# Designing a nanobody against a PTS EIIB domain

The target was a PTS EIIB type-2 domain-containing protein from the Terrabacteria group: MSQTILVACGTGVATSTHVATALTARLKERGLAVQTKQCRVQDITANLAGVSLVVSTAAAPDSLPVPVLSGVPLLTGIGADDLVDSAESILREKS

The starting binder was a 113-residue nanobody: DVQLQASGGGSVQAGGSLRLSCVASQNVSNFQMMGWYRQVPGSQRERVALIITGEPRYAGSVEGRFTISRDNAKNSIYLQMNNLKPEDSAVYYCRAISSRAYWGQGTQVTVSS

The two are predicted to dock like this:
Amino acid sequence: MSQTILVACGTGVATSTHVATALTARLKERGLAVQTKQCRVQDITANLAGVSLVVSTAAAPDSLPVPVLSGVPLLTGIGADDLVDSAESILREKS
Amino acid sequence: DVQLQASGGGSVQAGGSLRLSCVASQNVSNFQMMGWYRQVPGSQRERVALIITGEPRYAGSVEGRFTISRDNAKNSIYLQMNNLKPEDSAVYYCRAISSRAYWGQGTQVTVSS
């Protein structure tokens, strides 16, 4: 059963789709098949069922019961490899 | 950038205890995942104890004997290792994950029978 990443953005729907697509492709290159869900940042807490990791391009609520990483590196291209490394590490430890 | 400094290793007789410390150069509350791994020569690093979003997790071989904890005021995590066995002998590494994944230098634990 593949793990689910919740991708959240503040305002841009196209932004979350880009991040979800890029993250999925990069993790597949690392041998991890994941599923993604998308929501607005204000809807994160309502969408955590079955979620292993949140990747958000805007400020997420504090103290979520799942790990949260910034998705901004996948938008800018700066630090994208580091983001993917961190996501991979967290997902492998939670599996 | 983040630096992790591990200490507290040493030699101890079976049944003994040790406490490992890992001091981070930034606030440990900023990490999404942190904890301890160990490695014997010729093997992969294996998980020992982790805190993921504040919740501790343990390898089955150490559950009930080891306790991981976090002290935000000292920017540190600890591994209390009780009832040590010879098979616990390894180099222990601390690890932390935020925007990047970081490893500390290892500290040797040697348990004599």
């Amino acid at each position: 059963m593949s793990q689910t990443i919740l991708v959240a953005c503040g305002t841009g729907v196209a932004t979350s789709t880009h991040v979800a697509t890029a993250l999925t492709a990069r993790l597949k290159e690392r041998g991890l098949a994941v599923q993604t869900k998308q929501c607005r940042v204000q809807d994160i807490t309502a969408n955590l069922a079955g979620v292993s990791l949140v990747v958000s391009t805007a400020a997420a609520p504090d103290s979520l019961p799942v790990p949260v990483l910034s998705g901004v590196p996948l938008l800018t291209g700066i630090g994208a490899d580091d983001l993917v490394d961190s996501a991979e590490s967290i997902l492998r430890e939670k599996s | 950038d983040v630096q992790l400094q591990a200490s507290g290793g040493g030699s101890v007789q079976a049944g003994g205890s040790l406490r490992l410390s890992c001091v981070a150069s930034q606030n440990v509350s900023n990490f999404q995942m942190m904890g301890w791994y160990r490695q014997v020569p010729g093997s992969q690093r294996e998980r020992v104890a982790l805190i993921i979003t504040g919740e501790p997790r343990y390898a089955g071989s150490v559950e009930g004997r080891f306790t991981i904890s976090r002290d935000n005021a000292k920017n540190s995590i600890y591994l209390q290792m009780n009832n040590l066995k010879p098979e616990d002998s390894a180099v222990y590494y601390c690890r932390a994950i935020s925007s990047r994944a970081y490893w500390g230098q290892g500290t040797q634990v040697t348990v004599s029978s």

The site comprised a target loop and strand, L64 to S70, and a helix, D82 to K94. The nanobody's CDR1 and CDR2 reached the loop and strand, CDR3 lay along the helix, and framework residues Y37 and R47 met target E93. Numbering is sequential along each chain, not by an antibody scheme.

All structures and binding outcomes here are computer predictions, not measurements. Each variant was made from the best design so far, called the template.

## CDR3 along the helix

The predicted effect of R95Q/S99V was much weaker binding. In the template, binder R95 hydrogen-bonded to target S89, and the backbone of binder S99 to target S86. The variant could not be placed reliably on the target. Losing polar groups along the helix may have hurt, but neither substitution could be singled out.

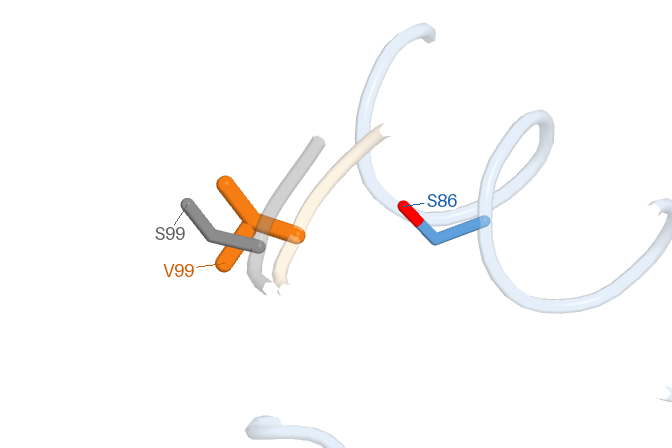
S99V overlaid on the template pose near target S86, with the old side chain gray, the new one orange and the target blue. The close-ups each come from a single predicted structure, whose polar contacts are dashed; the text counts only contacts that most of the models share.

With S99Y alone, the target was predicted to be engaged far worse than by the template. No dependable pose showed what became of the backbone bond to target S86. Tyrosine keeps a hydroxyl but carries it on a large ring, plausibly too bulky for this spot.

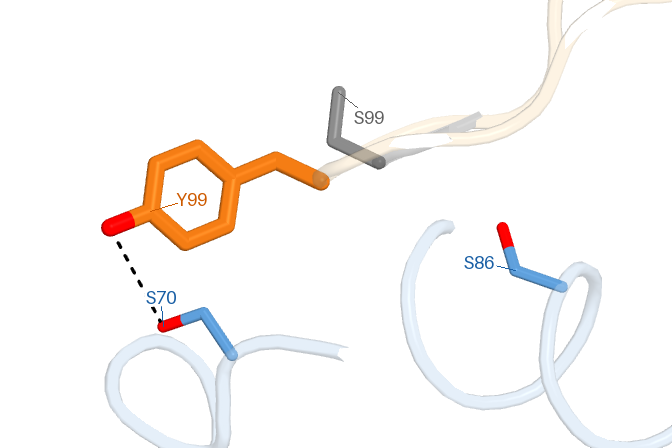
S99Y beside target S70 and S86.

## The CDR2 and CDR3 contacts

When L50M/R100T went into the binder, predicted affinity fell sharply. Binder L50 had rested against target E93, while R100 formed a salt bridge with target D82. Threonine cannot supply that charge and methionine is more flexible than leucine, but the pose was too uncertain to tell which mattered.

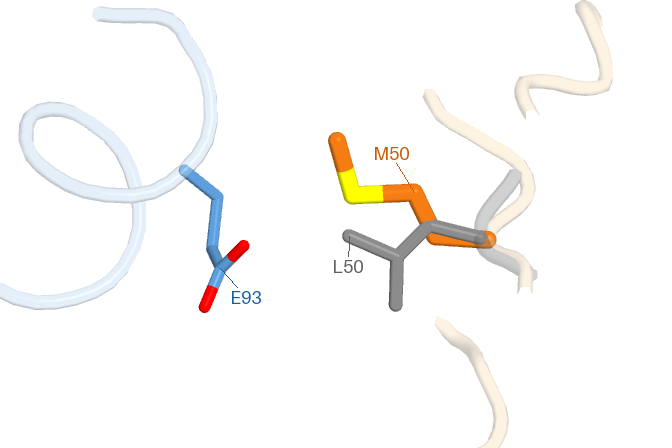
L50M overlaid on the template pose beside target E93.

The expected effect of T53V was weaker binding. Binder T53 had lain against target P65, V66 and P67, hydrogen-bonding to the P65 backbone. Valine replaces the hydroxyl with a methyl, which may sit poorly against polar backbone atoms, though no reliable pose supported that reading.

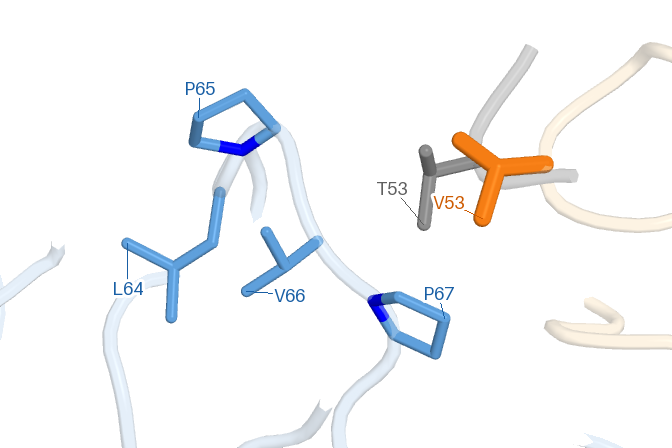
T53V at the target loop from L64 to P67.

With I97T/S99G in place, modelled engagement was far worse than the template's, and no clear binding mode emerged. Binder I97 had covered target S86, S89 and I90, next to the backbone bond from binder S99 to S86. Threonine offers less hydrophobic surface and glycine loosens a loop, so either could have unsettled CDR3.

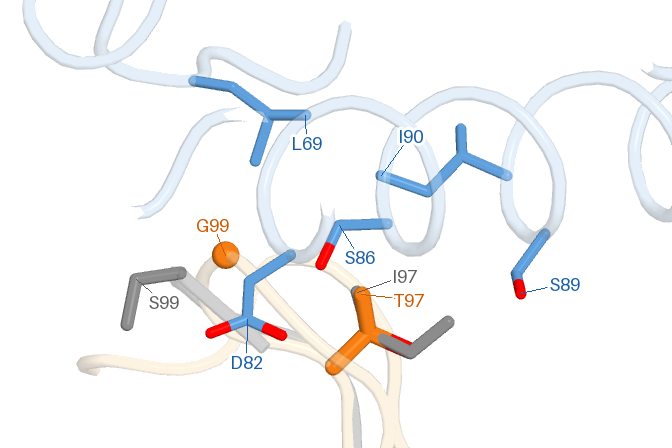
I97T/S99G overlaid on the template pose near target S86, S89 and I90.

Putting I52T into the binder lowered predicted affinity steeply. The isoleucine had touched target P67 and K94, whose ring and long carbon chain both suit a nonpolar neighbor. The variant's placement was uncertain, but threonine was probably too small and polar to span them.

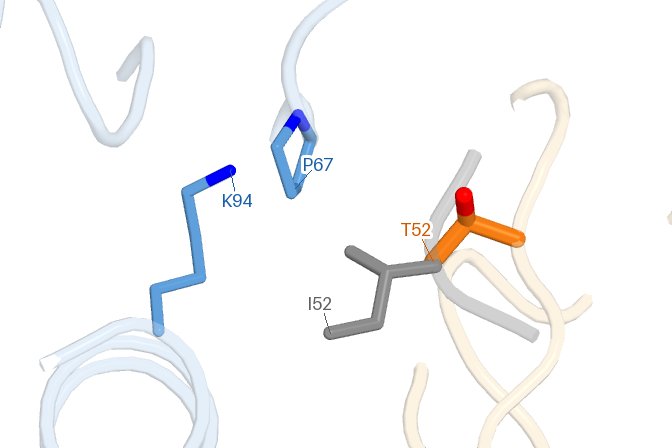
I52T overlaid on the template pose with target P67 and K94.

## CDR3 between strand and helix

The predicted effect of S99N was much stronger binding. Serine had offered only a backbone hydrogen bond to target S86. Asparagine kept it, settled against target S70 and hydrogen-bonded to that residue's backbone, while its own backbone bonded to that of target L83. The amide seems to have had the right reach to tie strand and helix to one binder residue. This variant became the template.

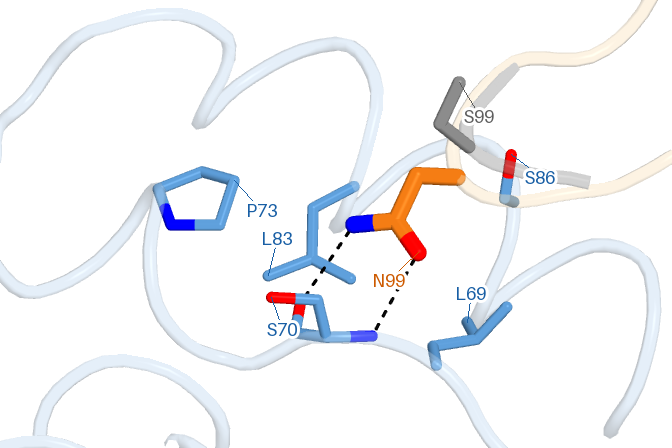
S99N among target S70, L83 and S86.

With N99L/A101V, the target was predicted to be engaged far worse than by the new template. Leucine resembles asparagine in size but has no polar group. It lost the hydrogen bonds at this position and only grazed target D82, L83 and S86. Binder V101 traded a backbone bond to S86 for contact with target D85, and binder S98 lost its bond to S86 too. A new salt bridge from binder R95 to target E93 apparently could not compensate.

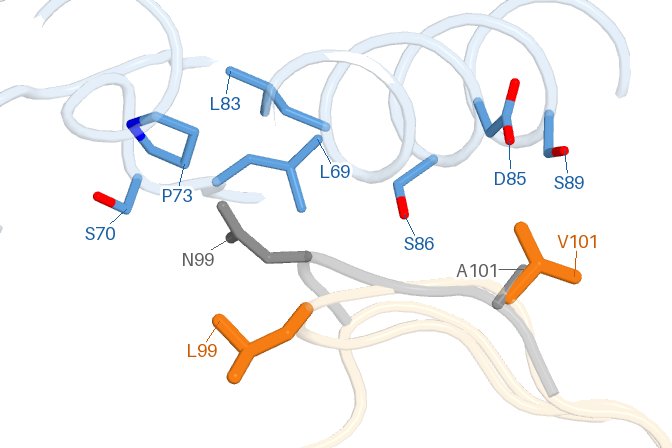
N99L/A101V with target S70, L83, D85 and S86.

When R100K/A101I went in, predicted affinity rose. Lysine did what arginine had done in this template, touching target D82 and bonding through its backbone to target S86. Isoleucine exchanged alanine's backbone bond to S86 for packing against target D85 and S86. That extra surface may explain the gain, although the substitutions were not tested separately. Both were carried forward alongside S99N.

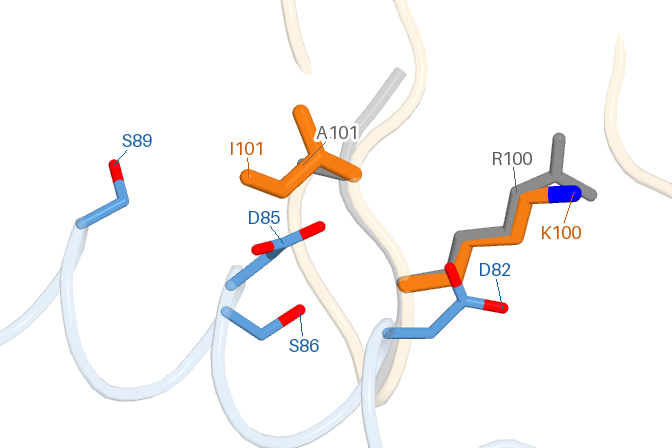
R100K/A101I along target D82, D85, S86 and S89.

## CDR1 and CDR2 at the loop and helix end

The expected effect of Q32E/I52G was much weaker binding. Binder Q32 had lain against target P67 and V68 and hydrogen-bonded to the V68 backbone, while I52 touched target K94. The variant had no trustworthy pose. Glutamate lacks glutamine's hydrogen-bond donor and glycine removes the packing side chain entirely, so both were plausible causes.

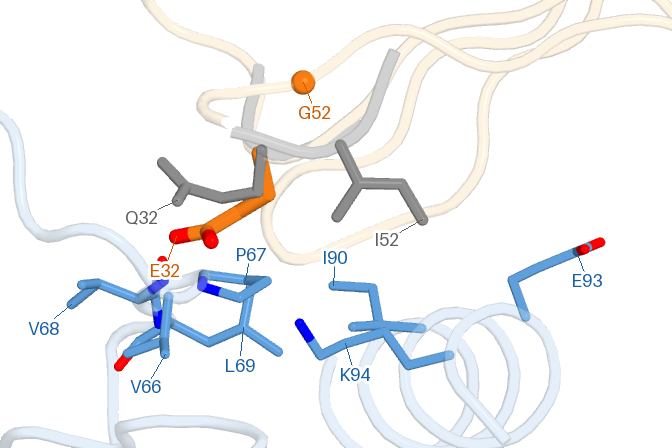
Q32E/I52G overlaid on the template pose near target P67, V68 and K94.

With T53F/R57E in place, modelled engagement was worse than the template's. Phenylalanine retained contact with target V66 and P67 but lost P65. Binder R57 had hydrogen-bonded to the backbone of target E93, whereas glutamate found no steady partner. Binder M33 did gain contact with target I90. An oversized ring at the loop, or a negative charge near E93, may have outweighed that.

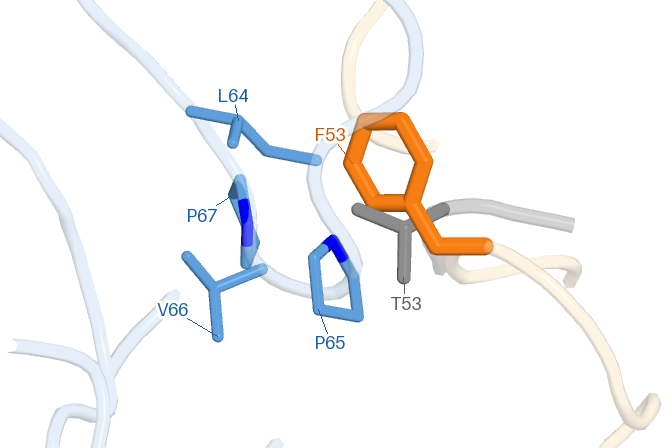
T53F beside target P65, V66 and P67.

Putting M33L/R57M into the binder raised predicted affinity. Leucine kept methionine's contact with target E93 and added target I90, a natural hydrophobic partner. M57 gave up arginine's backbone bond and only brushed E93, but binder Y37 gained packing against E93 and binder R47 a hydrogen bond to its backbone. The pair seems to have seated the helix end more snugly, and both substitutions joined the template.

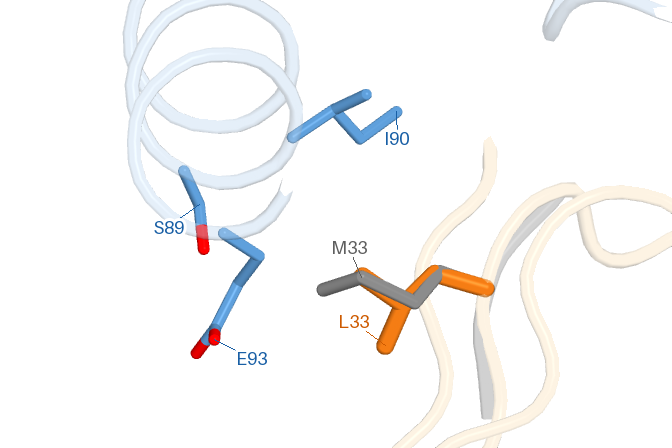
M33L facing target S89, I90 and E93.

## CDR3 beside target S70

The predicted effect of N99D/K100R was much weaker binding. Arginine made the same contacts as lysine, but aspartate lost the hydrogen bonds to target S70, L83 and S86 and scarcely reached the helix. That points toward position 99. Aspartate has asparagine's shape, yet its side chain cannot donate a hydrogen bond, and it brings a negative charge near target D82.

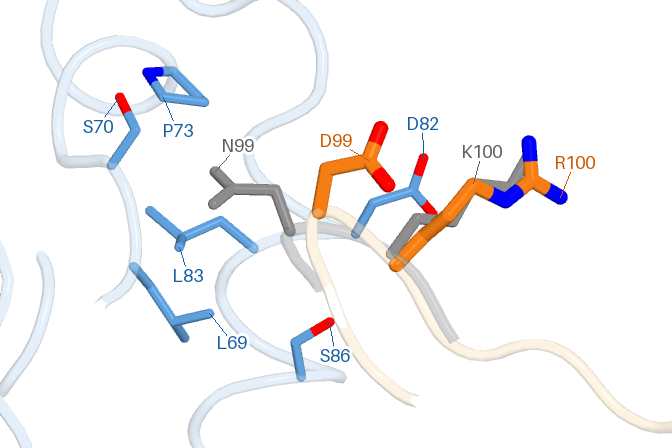
N99D/K100R with target S70, D82, L83 and S86.

With N99Y, the target was predicted to be engaged far worse than by the template. Tyrosine kept the backbone bond to target S86 but lost the links to target S70 and L83. Binder S98 and K100 also lost their backbone bonds to S86, suggesting that one bulky ring disturbed the neighboring stretch of CDR3.

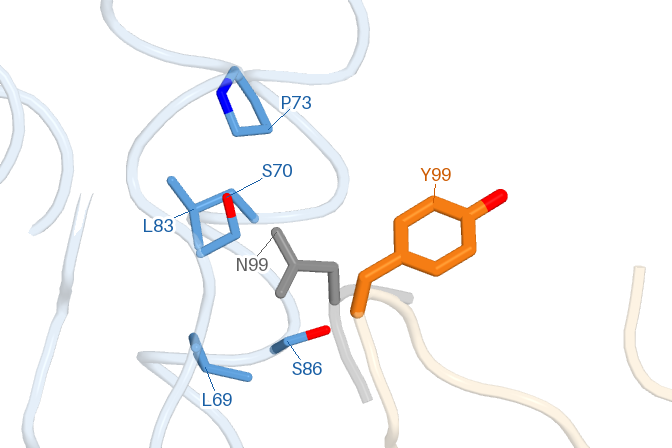
N99Y among target S70, P73, L83 and S86.

## Both ends of the helix

When L50D/I101Y went into the binder, predicted affinity dropped steeply. Binder L50 had contacted target E93, and I101 had rested on target D85 and S86. The variant could not be positioned with confidence. Aspartate may have repelled E93, and tyrosine may have been too large to lie along the helix.

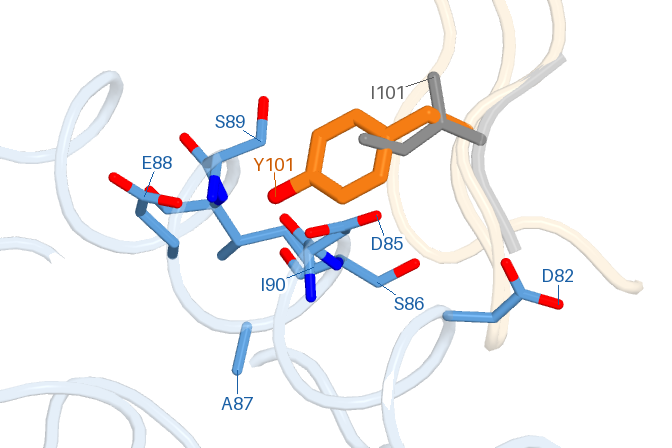
I101Y overlaid on the template pose near target D85, S86 and S89.

The expected effect of L50N/I52D was much weaker binding. Both new residues found partners: N50 hydrogen-bonded to target E93, and D52 formed a salt bridge with target K94. However, the old nonpolar contacts with target P67, E93 and K94 disappeared. Binder Y37 also lost its packing against E93, and binder R47 both its salt bridge and its hydrogen bond there. New polar pairs can seemingly cost more than they bring when they disrupt an existing arrangement.

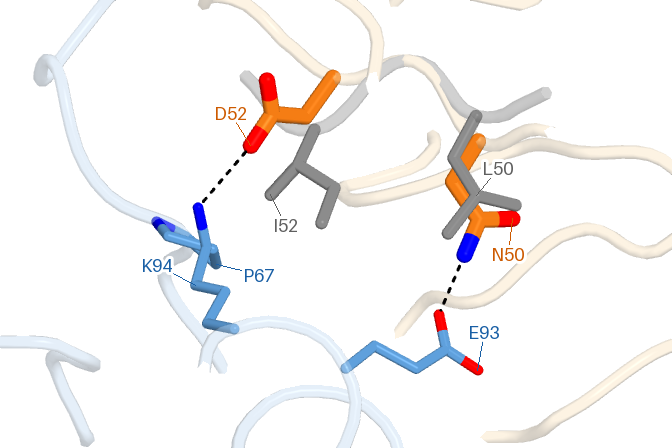
L50N/I52D with target P67, E93 and K94.

With L33I/N99Y in place, modelled engagement was far worse than the template's. Binder L33 had touched target I90 and E93, and N99 had linked target S70 to the helix, but their replacements had no reliable pose. Because N99Y alone had already caused a large predicted loss, this variant said little about isoleucine at position 33.

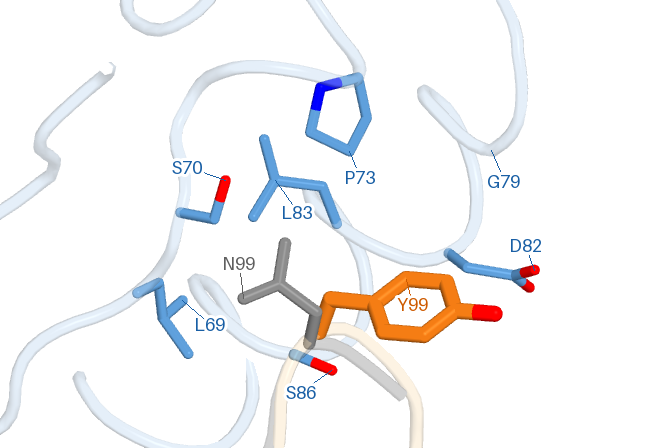
N99Y near target S70, D82, L83 and S86.

## CDR2 beside target P65

When T53A/M57K went in, predicted affinity held about level. Alanine kept contact with target V66 and P67 but lost threonine's packing and hydrogen bond at target P65. Lysine hydrogen-bonded to the backbone of target E93, a residue methionine had hardly reached. Either the changes offset each other or neither bond mattered much. The template stayed as it was.

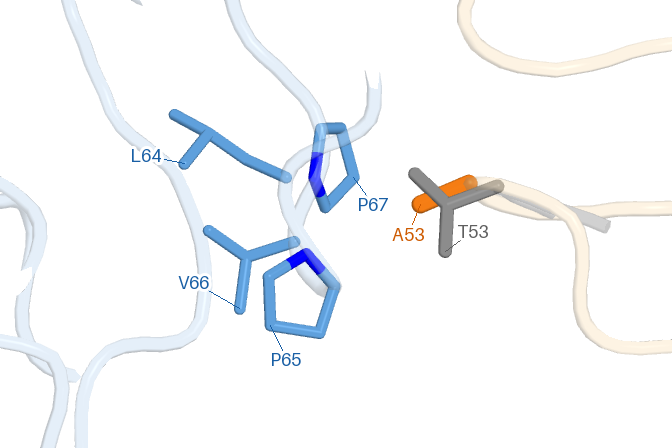
T53A at the target loop from L64 to P67.

## What this target wants from a binder

The best design carried M33L/R57M/S99N/R100K/A101I: DVQLQASGGGSVQAGGSLRLSCVASQNVSNFQLMGWYRQVPGSQRERVALIITGEPMYAGSVEGRFTISRDNAKNSIYLQMNNLKPEDSAVYYCRAISNKIYWGQGTQVTVSS

It was predicted to bind far better than the starting nanobody, with a confidently modelled interface.

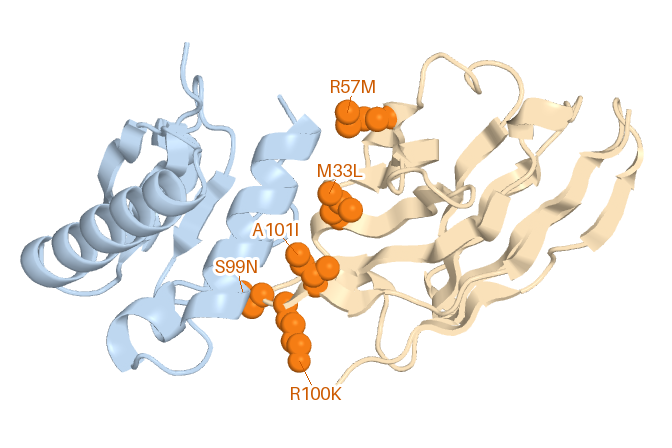
The whole final complex, with the target pale blue, the binder pale orange and the side chains changed from the start as orange spheres.

The predictions most clearly favored asparagine at binder position 99, where a compact, neutral amide reached target S70 while the backbone bonded to target L83 and S86. It was the only predicted gain traced to a single substitution. Around it, the favored design laid I97 and I101 against the helix, put K100 beside target D82, and used R95 to reach target S89 and E93.

At the helix end, the predictions favored aliphatic side chains at binder positions 33, 50 and 52, packed around target P67, I90, E93 and K94, with binder Y37 and R47 supplying polar partners for E93. Binder Q32 held the strand at target V68. Positions 53 and 57 looked more forgiving, with threonine and methionine faring about as well as alanine and lysine.

The predictions argued against tyrosine at 99, threonine at 52 and valine at 53. Paired substitutions gave less direct warnings against leucine or aspartate at 99, against small or polar replacements at 50, 52 and 97, and against adding acidic side chains near target D82 and E93.